# Engineering an antibody Fv against a DUF3168 domain-containing protein

Target, a DUF3168 domain-containing protein: MIDFLALAERMEEKGCGKCAKDIFVDTLPSDSSTGTVLRSSISGDKIDYELPGFMKATFRLIVRAANHAVGQEMLQKATDSLYIEQPTVVGNMNVRICRPITSPMVFPLSNGNLREFSVNMRIIYDEISSEEENNSISTTKIKRRKNGK

Starting Fv: VH: DVQLQESGPSLVKPSQTLSLTCSVTGDSVADHLWSWIRKFPGNRLEYMGYVYDEGFPYYNPSLKSRISITRDTSKNQYYLDLNSVTTEDTATYYCANLGFEYWGQGTLVTVSA VL: DIVLTQSPATLSVTPGNSVSLSCRASQSVDTQLHWYQQKSHESPRLLIKAASTLASGIPSRFSGSGSGTDFTLSINSVETEDFGMYFCQQSNKLPLTFGGGTKLEIK

The two are predicted to dock like this:
Amino acid sequence: MIDFLALAERMEEKGCGKCAKDIFVDTLPSDSSTGTVLRSSISGDKIDYELPGFMKATFRLIVRAANHAVGQEMLQKATDSLYIEQPTVVGNMNVRICRPITSPMVFPLSNGNLREFSVNMRIIYDEISSEEENNSISTTKIKRRKNGK
Amino acid sequence: DVQLQESGPSLVKPSQTLSLTCSVTGDSVADHLWSWIRKFPGNRLEYMGYVYDEGFPYYNPSLKSRISITRDTSKNQYYLDLNSVTTEDTATYYCANLGFEYWGQGTLVTVSA
Amino acid sequence: DIVLTQSPATLSVTPGNSVSLSCRASQSVDTQLHWYQQKSHESPRLLIKAASTLASGIPSRFSGSGSGTDFTLSINSVETEDFGMYFCQQSNKLPLTFGGGTKLEIK
Repeated sequence: MIDFLALAERMEEKGCGKCAKDIFVDTLPSDSSTGTVLRSSISGDKIDYELPGFMKATFRLIVRAANHAVGQEMLQKATDSLYIEQPTVVGNMNVRICRPITSPMVFPLSNGNLREFSVNMRIIYDEISSEEENNSISTTKIKRRKNGK
Repeated sequence: DVQLQESGPSLVKPSQTLSLTCSVTGDSVADHLWSWIRKFPGNRLEYMGYVYDEGFPYYNPSLKSRISITRDTSKNQYYLDLNSVTTEDTATYYCANLGFEYWGQGTLVTVSA
Repeated sequence: DIVLTQSPATLSVTPGNSVSLSCRASQSVDTQLHWYQQKSHESPRLLIKAASTLASGIPSRFSGSGSGTDFTLSINSVETEDFGMYFCQQSNKLPLTFGGGTKLEIK
């Protein structure tokens, strides 16, 4: 299962805002809120037969903003923060690939003159067991504060 | 792969309510907004509105308060209700996802006495 | 509402020739202008999103250009499968609106 909280923490580390204030999982606090949302896809995680032992999943990266230029910049920054092409540990995941598979979609909302900017992201990963996590943690990942989220 | 399919009556009498269902597979109606669009005879397309979890639905003002778009996340379906129909509401009705990359096959609804 | 005016209404072309279809908006839609193909008894098919981005699975003979109020869909070397209706649609402001369409037919 995708570790969305760990992805949100990576976005915070890379300057996309603060978790639970600017970066959210699943929903924003209200229909008039701005911010960045990571949202799961109903299609779920699938085992790729070409890469046995790996999950191949899609999730949505969504920015809600009032200003078009600001929203585009926020989405690009969020997309870049999650762009992974080399094996990287993110939370309980060994992420092999994470990148956009669509160009940005923009949709005007009726509430508050807001616009919603979104991309679909592809993620390919395997899950870290407790044993693997202890044995393979990089120094950088150890410095992350995952408790107290 | 996302698939959408419209269902409902093909014939509705004037003054009645037109009710349609869009069944979605490969994506969740809870995850983003979902739209209804209709095509009149003569190839004129009209955007009817959307349903979305995190705000009020949007309805095209041209439909005045006759339209309601709702969803049932447990069935992964969303619905169109259009009240007080007239023969001018005769059209092919489509459901579509956020980016309009995926459309249902369309259902022709005729409003006739 | 933003009115999208497509021209010409009908365009007759011999396969192998290239064509351009015009869409003009009554006010700026920035780059939030999309193009669809619709053949008889089929649903619309997204061709171009955001003025110039080719949608997934669309042949490279299709291209789009423009911003603001003037937009063009180009088809280089029209094939027999390309005949049908073409619509533009803006997503810059609610309600979303569509153009009246251009019918591409065999000459």

Residues are numbered sequentially along each chain. Antibody residues carry the label VH or VL; unlabelled residues belong to the target. All structures and binding outcomes here are computational predictions, and none came from an assay.

The site comprised strand residues, including Arg39, Arg60, Met105 to Pro108, Arg115 and Glu116, together with neighbouring loops and the helical His68. Initially, VH Leu33, VH Tyr50, VH Leu98 and VL Leu96 lay against Phe107, while acidic VH residues paired with Arg39 and Arg60. Each design was built from, and compared with, the best sequence so far, called the parent sequence.

## Design 1: VH F56H

VH F56H was predicted to be advantageous and was carried forward. In CDR-H2, VH Phe56 had only grazed the target's Asp31 and Ser110, and the more polar histidine made no lasting contact. VH Asp27 also lost its salt bridge to Arg60, so the contacts did not explain the gain.

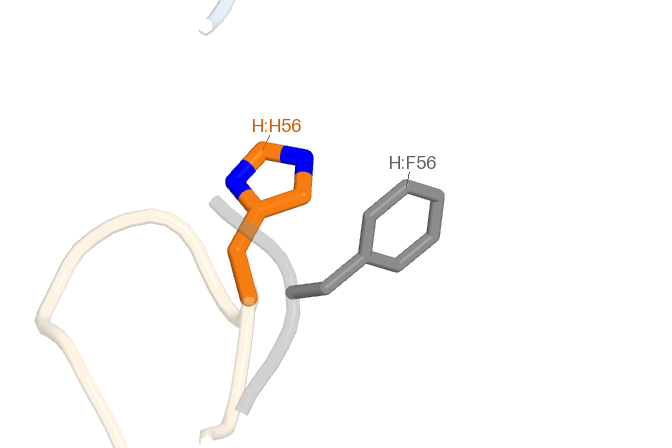
VH F56H, with the old binder laid onto the new pose and no target residue near enough to draw; close-ups show old side chains gray, new ones orange and target residues blue. Only one of the repeated predictions is pictured each time, with dashes for its possible hydrogen bonds; only those that persist from model to model count as bonds in the text.

## Design 2: VH D31N/Y52L

VH D31N/Y52L was predicted to be severely damaging. In the parent sequence, VH Asp31 in CDR-H1 hydrogen-bonded to the Ile42 backbone, and VH Tyr52 in CDR-H2 to Glu116. Asparagine removed a charge and leucine a hydroxyl-bearing ring. Either loss could have mattered, but the mutant could not be docked reliably.

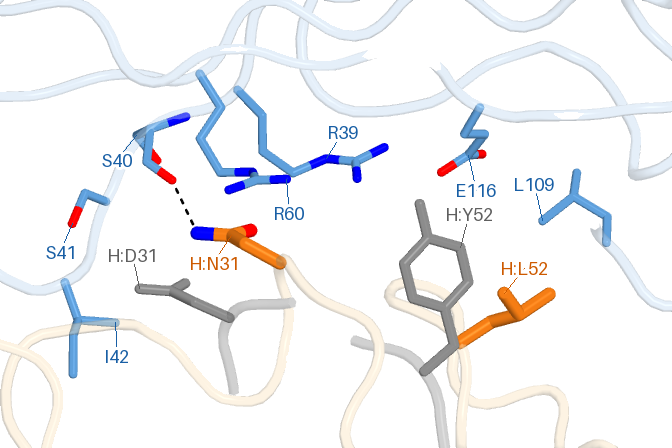
VH D31N/Y52L near Arg39, Ile42, Arg60 and Glu116.

## Design 3: VH L33T and VL N92S

This pair proved far inferior by the score. VH Leu33 had rested on Phe107, and VL Asn92 in CDR-L3 had hydrogen-bonded to Arg115. The shorter replacements may have fallen short of these partners, although no dependable complex emerged to show it.

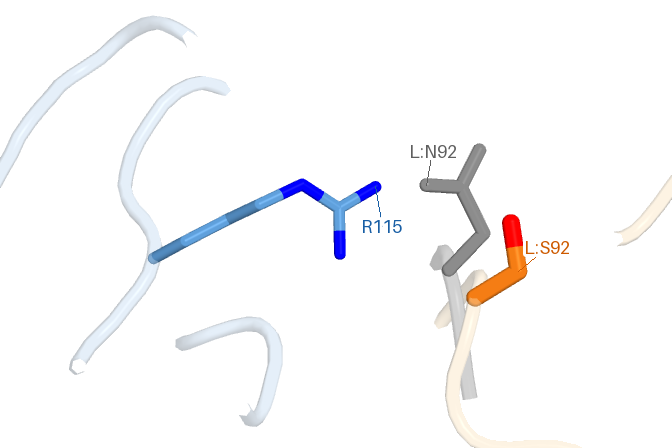
VL N92S beside Arg115.

## Design 4: VH D27T/L33F

VH D27T/L33F was predicted to destabilize the complex greatly, and its binding mode was uncertain. VH Asp27 had no persistent contact to lose, whereas VH Leu33 adjoined Phe107. A rigid ring may have fitted poorly there, but the two mutations were not separated.

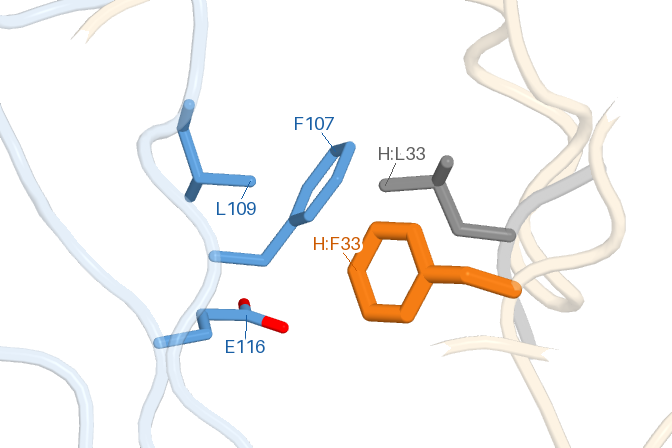
VH L33F among Phe107, Leu109 and Glu116.

## Design 5: VH Y58Q/L98E

The prediction for VH Y58Q/L98E was strongly deleterious. VH Tyr58 had covered Ser110, a contact that glutamine did not maintain. In CDR-H3, VH Glu98 exchanged leucine's packing on Phe107 for a salt bridge to Arg60. The new ion pair apparently did not compensate for the lost packing.

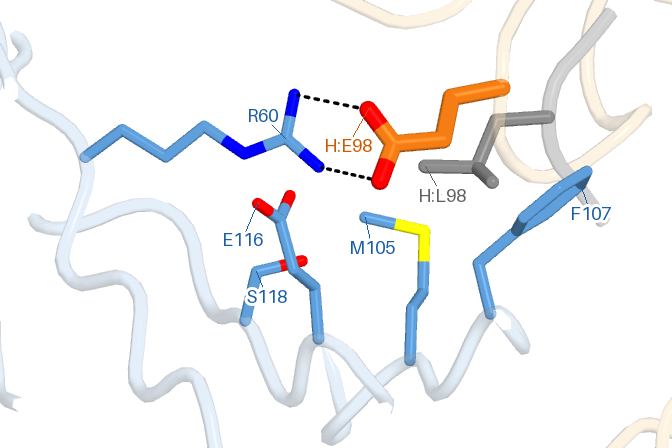
VH L98E with Arg60, Met105 and Phe107.

## Design 6: VH D27S and VL Q32Y/K49L/N92Y

These four mutations were predicted to be highly damaging. VL Gln32 in CDR-L1 had touched His68 and VL Asn92 had bonded to Arg115, while VH Asp27 and the framework residue VL Lys49 made little or no contact. Two bulky tyrosines might have crowded this edge of the site, but no trustworthy pose was obtained.

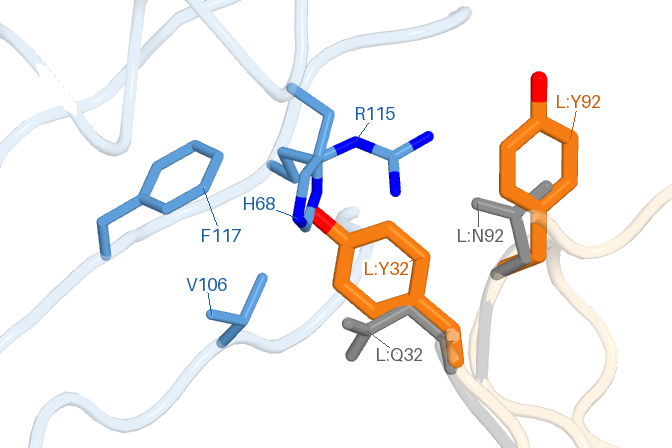
VL Q32Y/N92Y near His68, Val106 and Arg115, with the variant laid onto the earlier design's pose.

## Design 7: VH L33R/L98E

VH L33R/L98E was predicted to stabilize the complex and became the parent sequence. Both leucines had packed against Phe107. Their replacements kept that contact and added salt bridges, VH Arg33 to Glu116 and VH Glu98 to Arg60; the glutamate also reached Met105. Meanwhile, VH Tyr52 moved its hydrogen bond from Glu116 to Arg39.

Long charged side chains can lay their methylene groups against a ring while their tips pair with nearby charges, which plausibly explained the gain. The contrast with Design 5 suggested that VH Glu98 needed VH Arg33, VH Tyr58 or both.

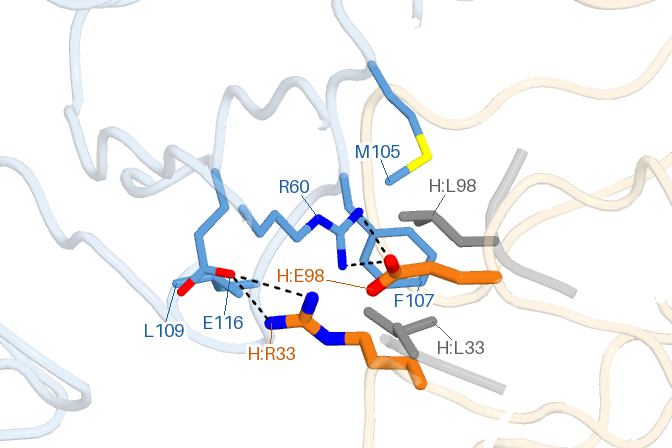
VH L33R/L98E around Arg60, Met105, Phe107 and Glu116.

## Design 8: VH D27N and VL Q32L

The predicted effect of this pair was neutral, and the parent sequence was kept. VH Asn27 lacked the hydrogen bond that the aspartate had by then formed with Ser43. VL Leu32 met His68 and Val106 just as glutamine had, so added hydrophobicity brought no evident benefit.

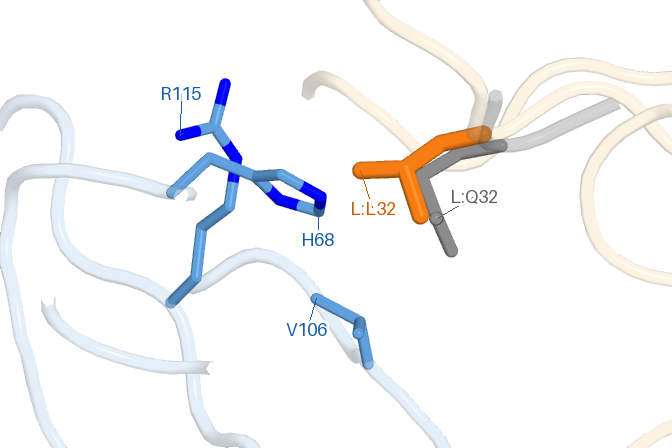
VL Q32L alongside His68, Val106 and Arg115.

## Design 9: VH H32N/R33L and VL D30K/N92K

By the score, this design was far inferior. VH Asn32 preserved histidine's hydrogen bond to Arg60, but VH Leu33 gave up the Glu116 salt bridge. VL Lys30 lost aspartate's faint contact with His68, and VL Lys92, though still bonded through its backbone, placed a positive charge beside Arg115. The pose shifted, and VH Asp31 lost its hydrogen bonds to Ser41 and Ile42. The missing ion pair and the repulsion were both plausible causes.

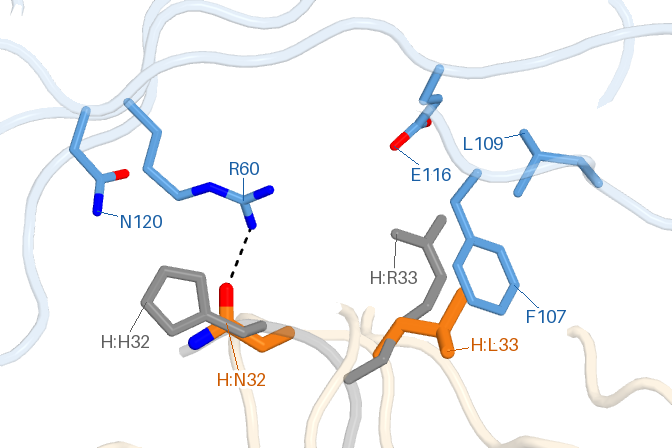
VH H32N/R33L near Arg60, Phe107 and Glu116.

## Design 10: VL K93G/L94R

VL K93G/L94R was predicted to destabilize the complex markedly. VL residue 93 only brushed the target before and after. VL Arg94 kept leucine's packing along Pro108, Leu109 and Ser110 and added hydrogen bonds to their stretch of backbone, yet VH Glu98 lost its bridge to Arg60. That loss, the cost of burying a charge, or a glycine-loosened CDR-L3 may have outweighed the new bonds.

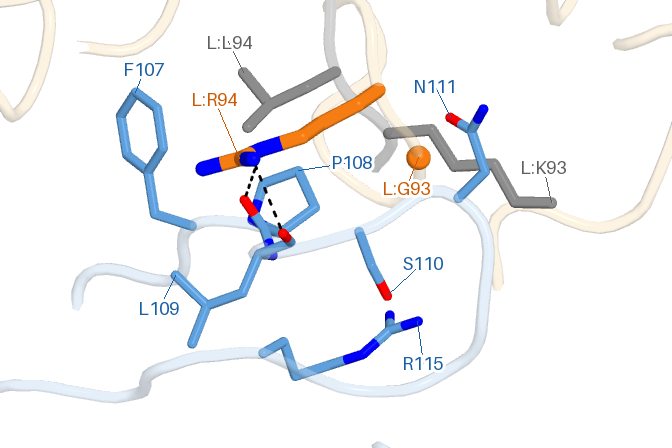
VL K93G/L94R beside Pro108, Leu109 and Ser110.

## Design 11: VH H32N and VL Q32E/K49T/S91R

This combination was predicted to be beneficial and replaced the parent sequence. VH Asn32 kept the hydrogen bond to Arg60 without histidine's packing, and VL Glu32 remained against His68 and Val106. VL Thr49 lost a marginal contact with Ser103, while VL Arg91, like the serine before it, only skimmed Pro108. VL Asp30 settled against His68. Acidic neighbours may suit that histidine, but these modest changes did not identify which mutation helped.

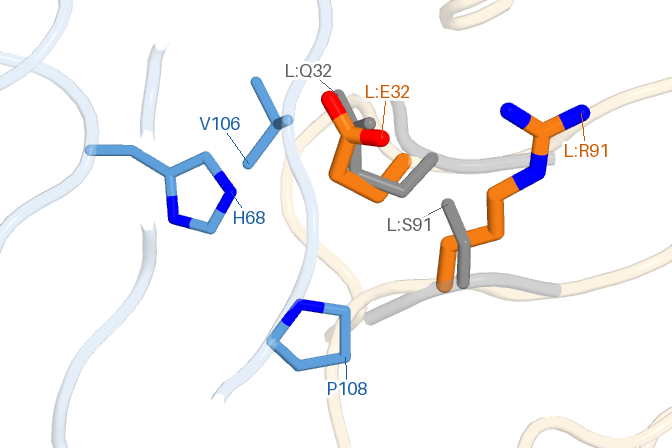
VL Q32E/S91R with His68, Val106 and Pro108.

## Design 12: VH Y50M and VL E32I

A large deleterious effect was predicted for this pair. VH Met50 still touched Phe107, though without tyrosine's ring. VL Ile32 retained glutamate's contacts and reached Arg115, but had no charge to complement it. Elsewhere, VH Asn32 let go of Arg60 and VL Asp30 left His68. Either mutation could have caused the decline.

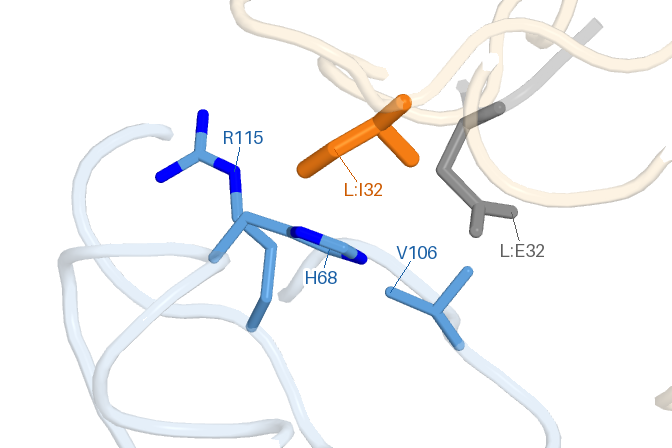
VL E32I next to His68, Val106 and Arg115.

## Design 13: VH R33F

VH R33F was inferior by the score. Phenylalanine kept the Phe107 contact and added Leu109, but could not form a salt bridge with Glu116, which hydrogen-bonded to VH Tyr52 instead. As a single mutation, it showed that arginine was favored here, probably because the ion pair was worth more than extra nonpolar contact.

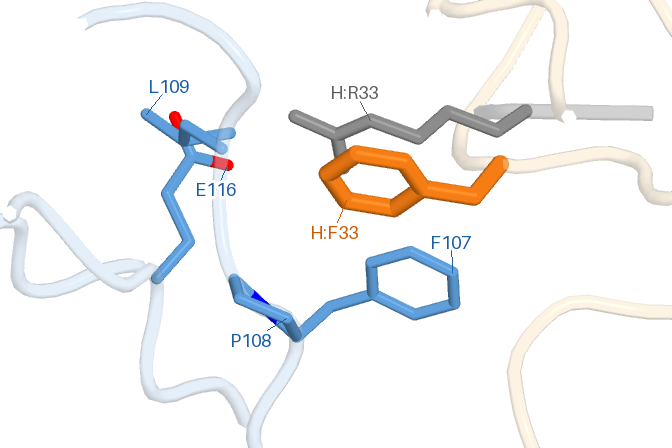
VH R33F among Phe107, Leu109 and Glu116.

## Design 14: VH R33L/P57I/E98A and VL R91S

These mutations were predicted to be very damaging. VH Leu33 still lay on Phe107 but no longer paired with Glu116. VH Ala98 retained only Met105, losing both Arg60 and Phe107. VH residue 57 and VL residue 91 had at most glancing contacts in either form, so removal of the two salt bridges was the likeliest explanation.

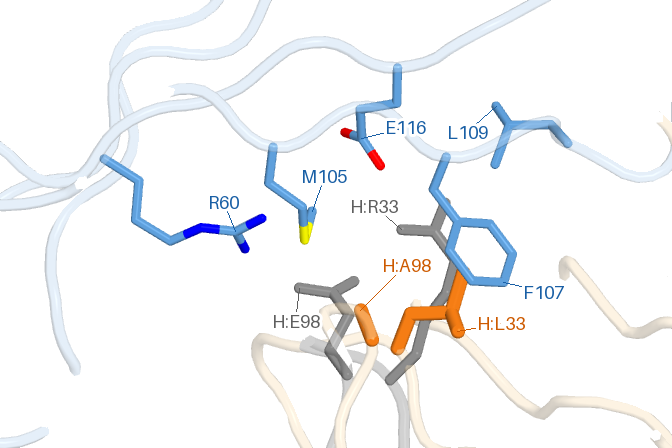
VH R33L/E98A with Arg60, Met105, Phe107 and Glu116.

## Design 15: VH D31E and VL L94S

Together, these were predicted to destabilize the complex. The longer VH Glu31 extended aspartate's hold on Ile42 with hydrogen bonds to Ser41 and the Ser43 backbone. VL Ser94 bonded to the Pro108 backbone but surrendered leucine's packing from Pro108 to Ser110. Exposed hydrogen bonds compete with water and may not have repaid that loss.

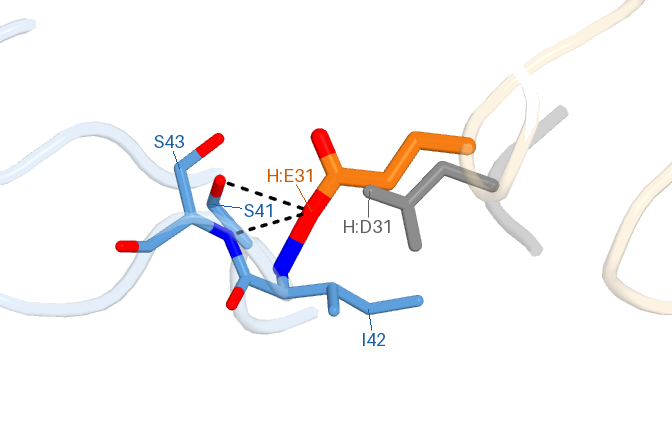
VH D31E beside Ser41, Ile42 and Ser43.

## The resulting Fv and the target's preferences

Design 11 was the best overall. It carried VH H32N/L33R/F56H/L98E and VL Q32E/K49T/S91R, was far superior to the starting Fv by the score, and had a confidently modelled interface.

Final Fv: VH: DVQLQESGPSLVKPSQTLSLTCSVTGDSVADNRWSWIRKFPGNRLEYMGYVYDEGHPYYNPSLKSRISITRDTSKNQYYLDLNSVTTEDTATYYCANEGFEYWGQGTLVTVSA VL: DIVLTQSPATLSVTPGNSVSLSCRASQSVDTELHWYQQKSHESPRLLITAASTLASGIPSRFSGSGSGTDFTLSINSVETEDFGMYFCQQRNKLPLTFGGGTKLEIK

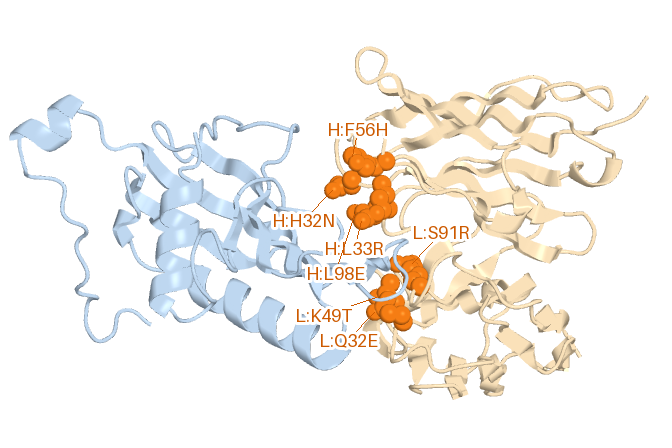
The whole final complex, with the target pale blue, the binder pale orange and side chains that differ from the start as orange spheres.

The predictions favored a binder that enclosed Phe107 while pairing with the charges beside it. Arginine at VH 33 and glutamate at VH 98 did both, engaging Glu116 and Arg60, with VH Tyr50 and VL Leu96 completing the packing. Only the preference at VH 33 was tested in isolation.

Around this core, the best design used tyrosine at VH 58 and leucine at VL 94 to cover the Pro108–Ser110 segment. Hydrogen bonds ran from VH Asp31 to Ile42, VH Asn32 to Arg60, VH Tyr52 to Arg39 and VL Asn92 to Arg115, and acidic residues at VL 30 and 32 lay against His68.

Although most mutations were judged in groups, the predictions argued against removing the central salt bridges, replacing the contacting tyrosines or VL Asn92, placing lysine beside Arg115, or trading VL Leu94 for a polar side chain, even one that added hydrogen bonds.